Designing a minibinder for ribosomal protein eL30

A tyrosine, with a broad aromatic ring and a hydroxyl that can form hydrogen bonds, stands out on the surface of our target, the large ribosomal subunit protein eL30 from Sulfurisphaera tokodaii. The binder is a three-helix protein of 81 residues. However plausible they look, the structures and binding effects described here are all computed, and none has been measured.

Target sequence: MAEVTGFESELKTLLRTGKVVFGSKKTIKMVKTGKVKMVIIASTLRQDLKDDILAYAKISNIPVYQYNGSAYELGTLCGKPFMISTIGVIDPGESRLLEEIKEGAQ

Starting binder sequence: SDELERAEEEAQERLVESIIRFLREGRESPEARRRLAAEFRRLMREQAELMGDPDRPGEIARLFDEFLAELARAEEYAARQ

This is the structural model for those sequences.
Amino acid sequence: MAEVTGFESELKTLLRTGKVVFGSKKTIKMVKTGKVKMVIIASTLRQDLKDDILAYAKISNIPVYQYNGSAYELGTLCGKPFMISTIGVIDPGESRLLEEIKEGAQ
Amino acid sequence: SDELERAEEEAQERLVESIIRFLREGRESPEARRRLAAEFRRLMREQAELMGDPDRPGEIARLFDEFLAELARAEEYAARQ
Repeated sequence: MAEVTGFESELKTLLRTGKVVFGSKKTIKMVKTGKVKMVIIASTLRQDLKDDILAYAKISNIPVYQYNGSAYELGTLCGKPFMISTIGVIDPGESRLLEEIKEGAQ
Repeated sequence: SDELERAEEEAQERLVESIIRFLREGRESPEARRRLAAEFRRLMREQAELMGDPDRPGEIARLFDEFLAELARAEEYAARQ
């Protein structure tokens, strides 16, 4: 399982230049519609939701990055005053995060 | 479900509003600061319940303290300019 060096920096670039959605339920819904390019999940995401995300992402051929921190830590990294367990990436913008995940997954 | 998705979004909006009030009104008095901090913690517990997370007062307090520390550092940097 590949770890992205500079994840925090690439996440901040993603948030600044790209388009994302926050929330496990919203992300799953959008994966089903084909609008999501990748998914980021916190280490504390409920197992049933994680299983669903992994299954839908596999069917849709969408990479999933598993961040090692909790939903509290991911919320902090995103500069949000709320927990974030799941991020759906609609447009990666200038972030290289998607490219690095795809390169590591080959 | 659509109801759960709307509840998640509403919880996020309330937390954003709560922190904005803390930043603007919490400077007026220690009493206001304590009241607004308690409100934020209450809303975080509500979000945790929606997400199926157990109530984690220690982690909620840590998130709040870390967020406040970031704001204090930003204010110190701005003051030095």

Each mutant makes one replacement in the running best and is compared with it. The starting design holds that role at the outset.

I60W, in the binder's third helix, is predicted to bind worse. A branched aliphatic side chain gives way to a much larger indole, which may be hard to fit among the helices. Neither the start nor this mutant can be placed reliably on the target, so contacts cannot confirm that idea.

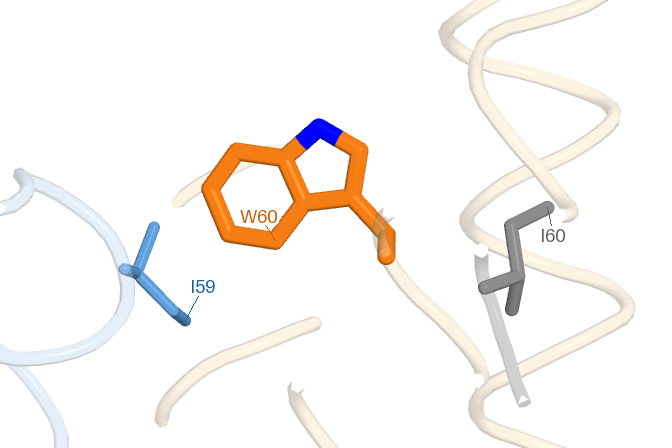
I60W near target Ile59, with the old binder laid onto the new pose, the old side chain in gray, the new one in orange and the target residue in blue. In every panel, a dashed line is a polar contact in that particular model; the discussion ignores those that don't recur across predictions.

L4Y, near the beginning of the first helix, is expected to reduce affinity. Tyrosine is bulkier than leucine and generally less favorable in a helix. With no dependable binding geometry for either version, the cause remains open.

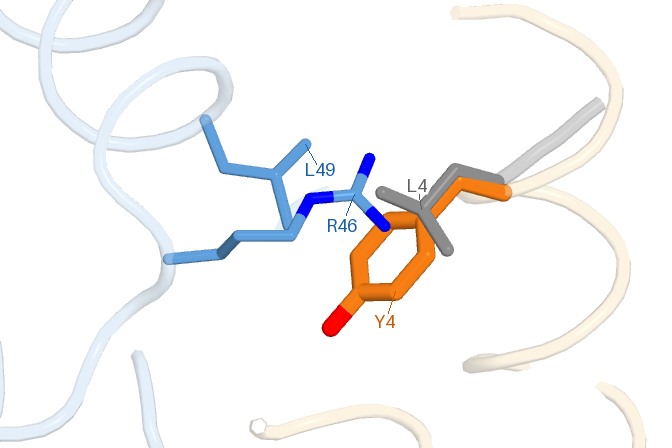
L4Y with target Arg46 and Leu49, the old binder overlaid on the new pose.

With F40L in the second helix, the design is predicted to bind worse. Leucine keeps the position hydrophobic but gives up the volume and flat face of the ring. Shape may therefore matter here, although the docking is too uncertain to show a lost contact.

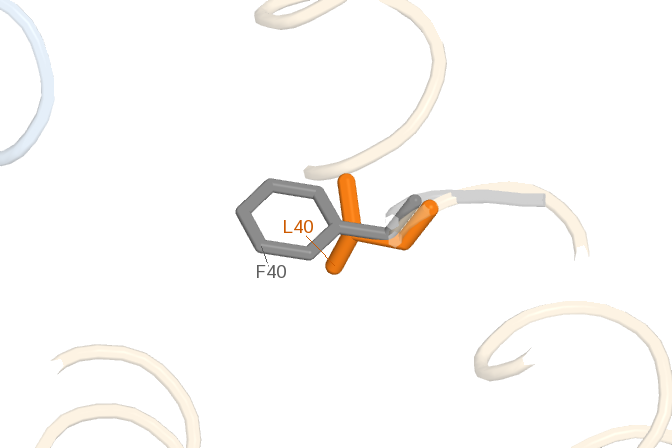
F40L, with the old binder laid onto the new pose.

M51Q, late in the second helix, is expected to reduce affinity. Glutamine has roughly the reach of methionine but ends in a polar amide, which is costlier to bury. That is only a chemical inference, as the binder's placement is unresolved.

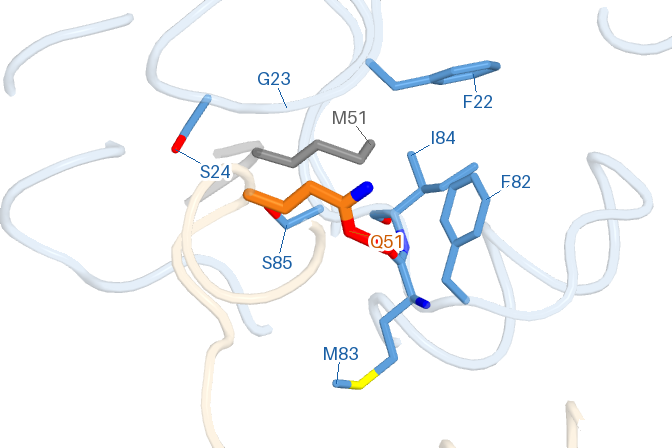
M51Q in overlay, with target residues including Phe82, Met83 and Ser85.

Q47N shortens a side chain on the second helix, and the mutant is predicted to bind worse. The amide survives but sits one methylene closer to the backbone. Lost reach or asparagine's low helix propensity could contribute, and there are no trustworthy contacts to decide between them.

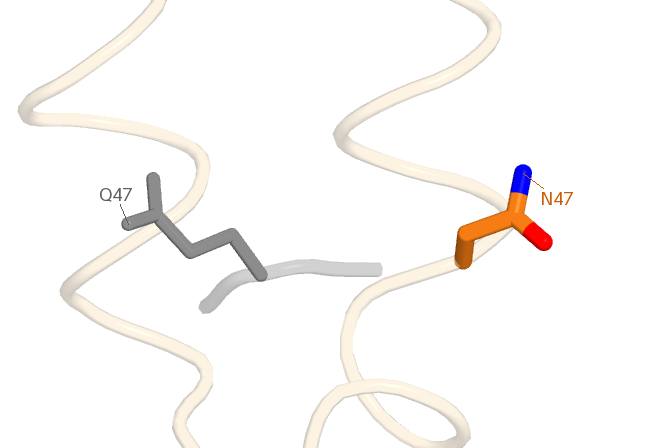
Q47N, with the old binder superimposed on the new pose.

M51Y puts an aromatic ring at binder position 51 and is expected to reduce affinity. The complex is again poorly defined. Tyrosine and glutamine both add a polar end, so their results together suggest a preference for the flexible, nonpolar chain of methionine.

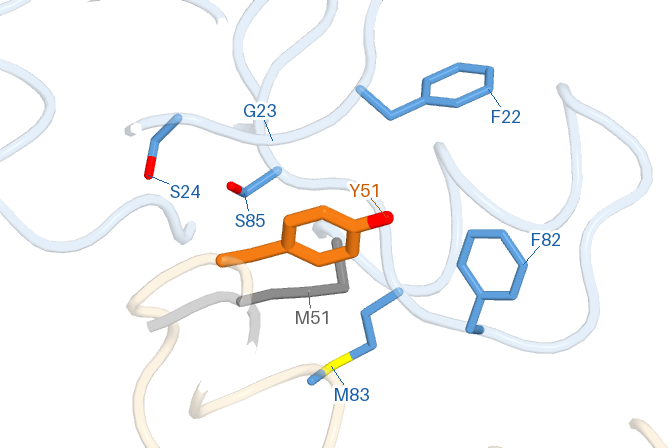
M51Y in overlay, with target residues including Phe22, Phe82 and Met83.

The Q47M mutant is predicted to bind worse than the running best. Methionine roughly preserves glutamine's length and suits a helix, but lacks its hydrogen-bonding amide. This hints that the polar tip matters, though the models identify no reliable partner for it.

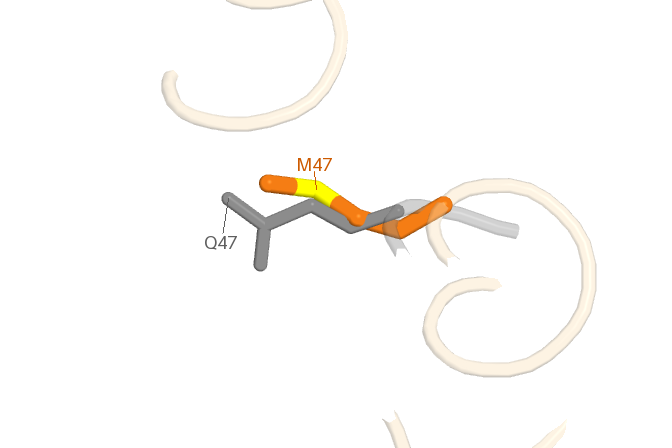
Q47M, with the old binder overlaid on the new pose.

Q47W is expected to reduce affinity. Tryptophan can donate a hydrogen bond, but from a large, rigid ring whose geometry is quite unlike that of glutamine. The added surface does not settle the binder into a credible position.

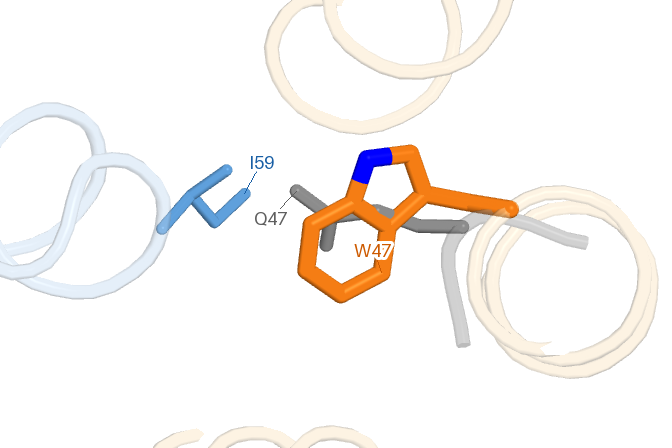
Q47W near target Ile59, with the two binders superimposed.

Q12N, in the first helix, is predicted to bind worse. As at position 47, trimming glutamine draws the amide inward and introduces a poorer helix former. How either version meets the target is unclear, so no particular contact can be blamed.

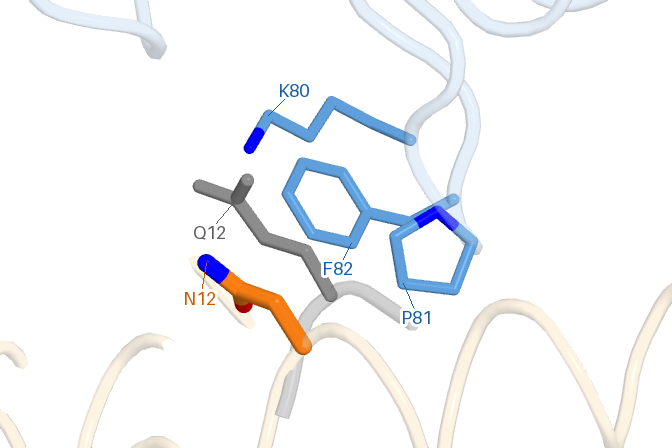
Q12N in overlay, beside target Lys80, Pro81 and Phe82.

Q47L is expected to reduce affinity, and the binding mode stays undetermined. Leucine is a good helix former, so helix propensity alone is unlikely to explain the pattern at this position. Loss of a suitably placed amide fits it better.

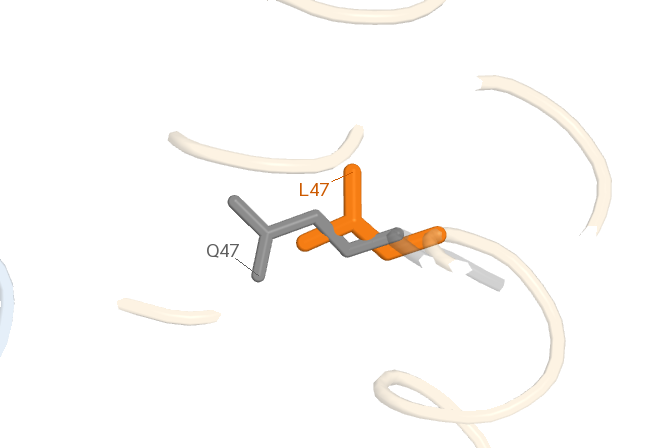
Q47L, with the old binder laid onto the new pose.

With Q12E, the binder is predicted to bind worse. Glutamate has almost the shape of glutamine but carries a negative charge and lacks its donor group. The charge may be unwelcome here, though neither model is firm enough to show why.

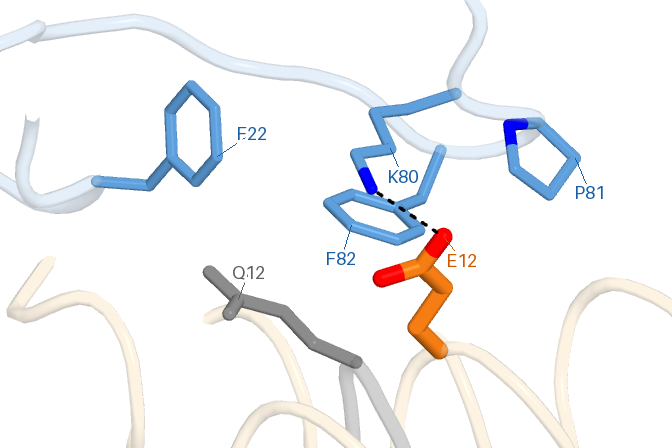
Q12E with target Phe22, Lys80, Pro81 and Phe82.

D2G, at the binder's amino-terminal end, is expected to reduce affinity. Aspartate often stabilizes the first turn of a helix, whereas glycine makes the backbone more flexible. Fraying is a possible cause, with no dependable interface to check it against.

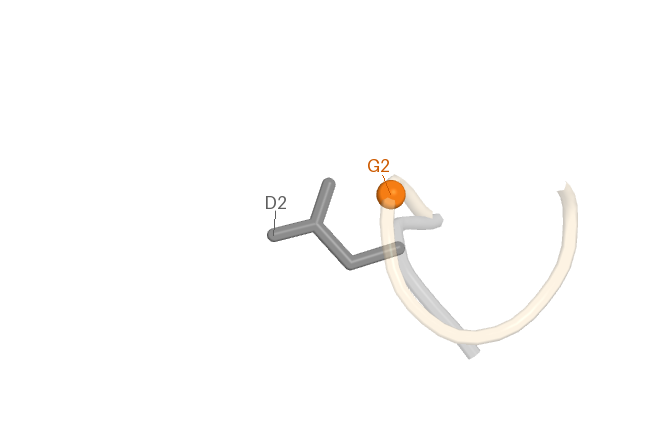
D2G, with the old binder superimposed on the new pose.

The Q12L mutant is predicted to bind worse, and its placement is uncertain too. Shorter, charged and hydrophobic side chains all fall behind binder Gln12, which suggests that its combination of length and neutral polarity is useful.

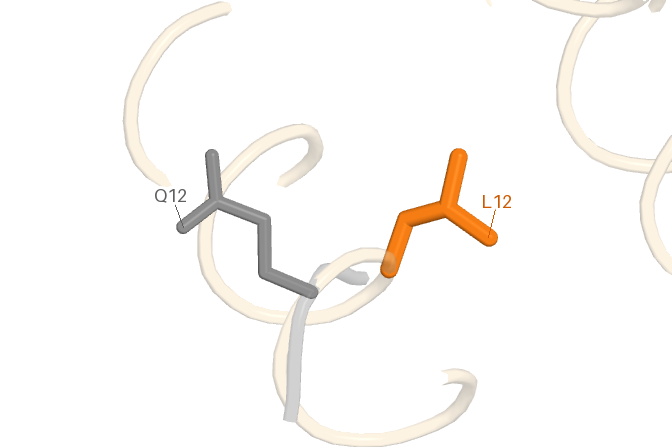
Q12L, with the old binder overlaid on the new pose.

Q47Y is expected to reduce affinity. Tyrosine offers a hydrogen-bonding hydroxyl, but holds it farther out on a stiff ring. Contacts cannot be assigned, yet the result agrees with a need for glutamine's particular geometry.

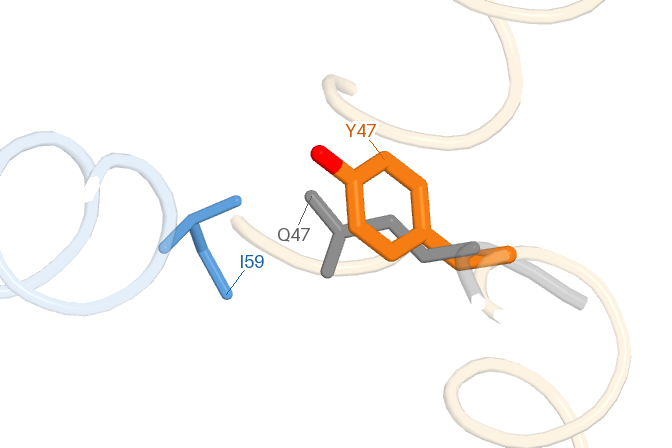
Q47Y near target Ile59, with the two binders superimposed.

E8D, in the first helix, is predicted to bind worse. The charge is unchanged, which points to shorter reach or weaker helix formation, although the uncertain docking cannot separate them. The starting design remains the running best.

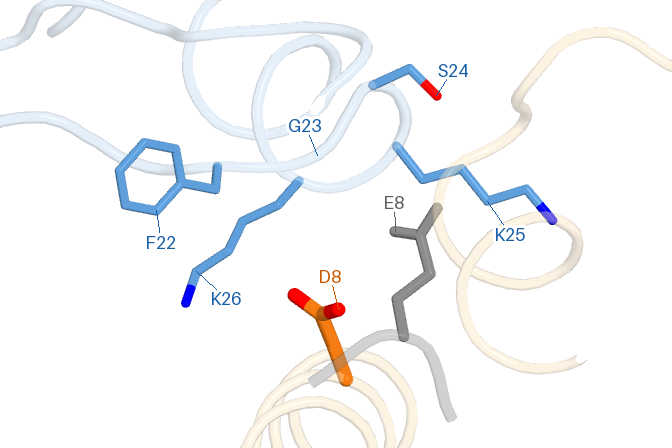
E8D with target Phe22, Gly23, Ser24, Lys25 and Lys26.

D55P, in the loop between the second and third helices, is expected to enhance affinity and becomes the running best. With Asp55 the binder has no reliable placement, while in the mutant Pro55 just grazes target Tyr72. So light a touch hardly explains the gain. Proline restricts backbone rotation, so it may hold the loop in a shape that suits the target, and removing a charge could also contribute.

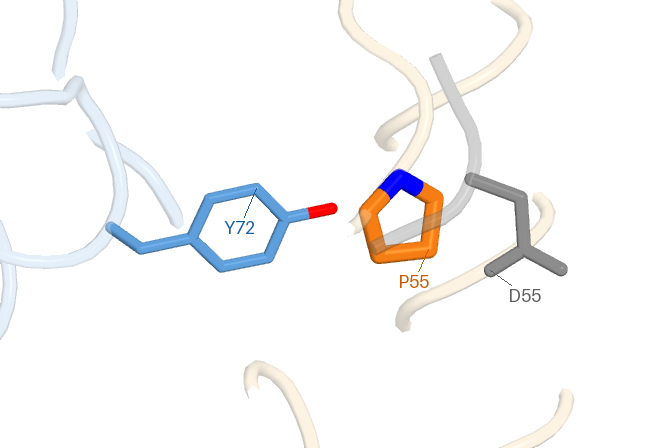
D55P beside target Tyr72, with the old binder laid onto the new pose.

E70S, made in the third helix of the Pro55 design, is predicted to bind far better and is carried forward. Binder Glu70 forms a salt bridge with target Lys12, whereas Ser70 has no lasting contact with the target. The gains appear elsewhere: binder Glu8 rests against target Gly23, binder Leu63 meets target Pro81, and the backbone of binder Leu50 forms a hydrogen bond with target Arg46. Meanwhile, binder Gln47 loses its packing against target Phe82.

One reading is that the salt bridge holds the binder in a less favorable position, and that a small, neutral serine lets the rest of the surface settle. A contact that looks attractive in isolation needs to be judged along with the whole interface.

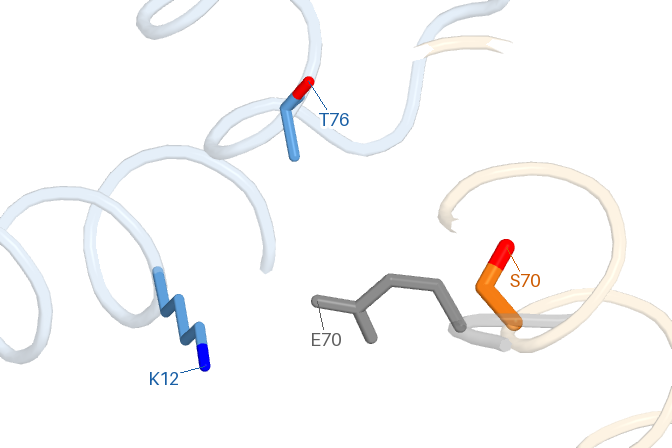
E70S with target Lys12 and Thr76.

L4E, added to D55P+E70S, is expected to enhance affinity and joins the running best. Binder Leu4 lies against target Lys25, and Glu4 keeps that packing while adding a salt bridge to the same residue. Lysine has a hydrocarbon stem and a positive tip, and glutamate can complement both, which probably explains the gain. The tyrosine tried here in the starting design offers no such charge pairing.

Other contacts shift as well. Binder Glu8 now leans on target Lys25, binder Met44 reaches target Met83, and binder Gln47 regains target Phe82, while the hydrogen bond from the Leu50 backbone to target Arg46 disappears.

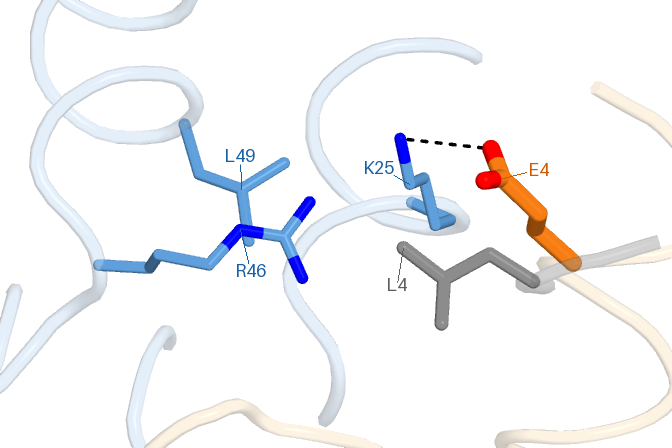
L4E with target Lys25, Arg46 and Leu49.

D53F, in the same loop as Pro55, is predicted to bind far worse and is not kept. Binder Asp53 forms a hydrogen bond with target Thr44, bonds through its backbone to target Tyr72, and sits against target Met83. Phe53 merely presses against Thr44. Binder Pro55 and Glu59 also lose their packing with Tyr72, and binder Met44 parts from Met83. A new contact between binder Met51 and target Ile84 evidently does not compensate. The likely explanation is that the bulky ring removes a polar anchor and displaces the surrounding loop.

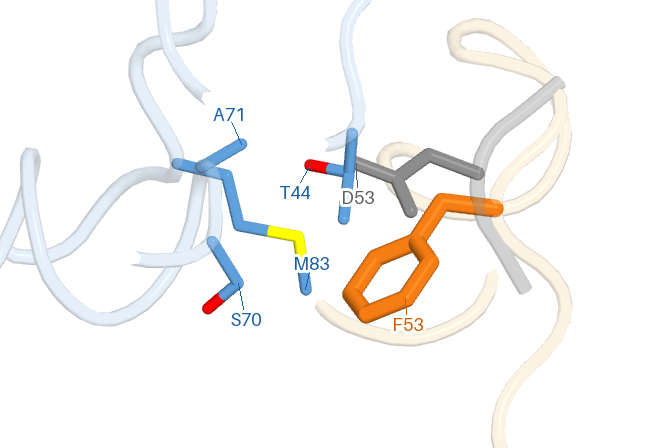
D53F with target Thr44, Ser70, Ala71 and Met83.

The best design of the series is L4E+D55P+E70S. It is predicted to bind far better than the start, and its interface is modelled with confidence.

Final binder sequence: SDEEERAEEEAQERLVESIIRFLREGRESPEARRRLAAEFRRLMREQAELMGDPPRPGEIARLFDEFLASLARAEEYAARQ

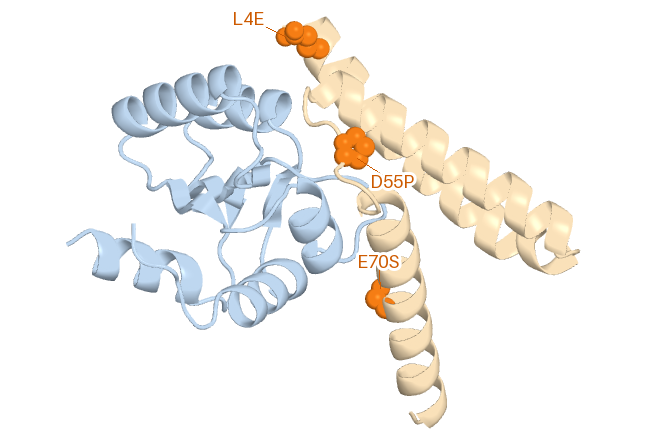
The whole final complex, with the target in pale blue, the binder in pale orange and the side chains of L4E+D55P+E70S as orange spheres.

The predictions favor a largely nonpolar cradle for the target loop that carries Pro81, Phe82 and Met83. Binder Val16, Ile19, Phe40, Leu63 and Phe67 surround the proline, binder Gln12, Leu15 and Val16 meet the phenylalanine, and binder Met44, Ala48 and Met51 cover the methionine. Binder Gln47 lies against target Phe82 and Met83 and forms a hydrogen bond with the Met83 backbone. This double role may explain why shorter, nonpolar and aromatic replacements all fall behind, although those comparisons come from designs without a reliable placement. With the same caution, the preferred residues are glutamine at 12, phenylalanine at 40 and methionine at 51.

Facing the target's lysine-rich helix, the predictions favor glutamates. Binder Glu4, Glu5 and Glu9 pair with target Lys25, Lys29 and Lys26, respectively. Binder Glu8 forms hydrogen bonds with the backbone of target Ser24, Lys25 and Lys26 and with the Ser24 side chain, an arrangement that aspartate may be too short to reproduce.

Around target Tyr72, the favored binder has aspartate at 53 as a compact polar anchor and proline at 55 in the loop. Binder Met44, Glu59 and Leu63 also pack against this tyrosine, and Glu59 forms a hydrogen bond with target Ser70. At binder position 70, a small, neutral serine is preferred to glutamate, even at the cost of a salt bridge. The predictions argue most strongly against glutamate there and phenylalanine at 53, and they also discourage glycine at 2 and large aromatic side chains at 4, 47, 51 and 60.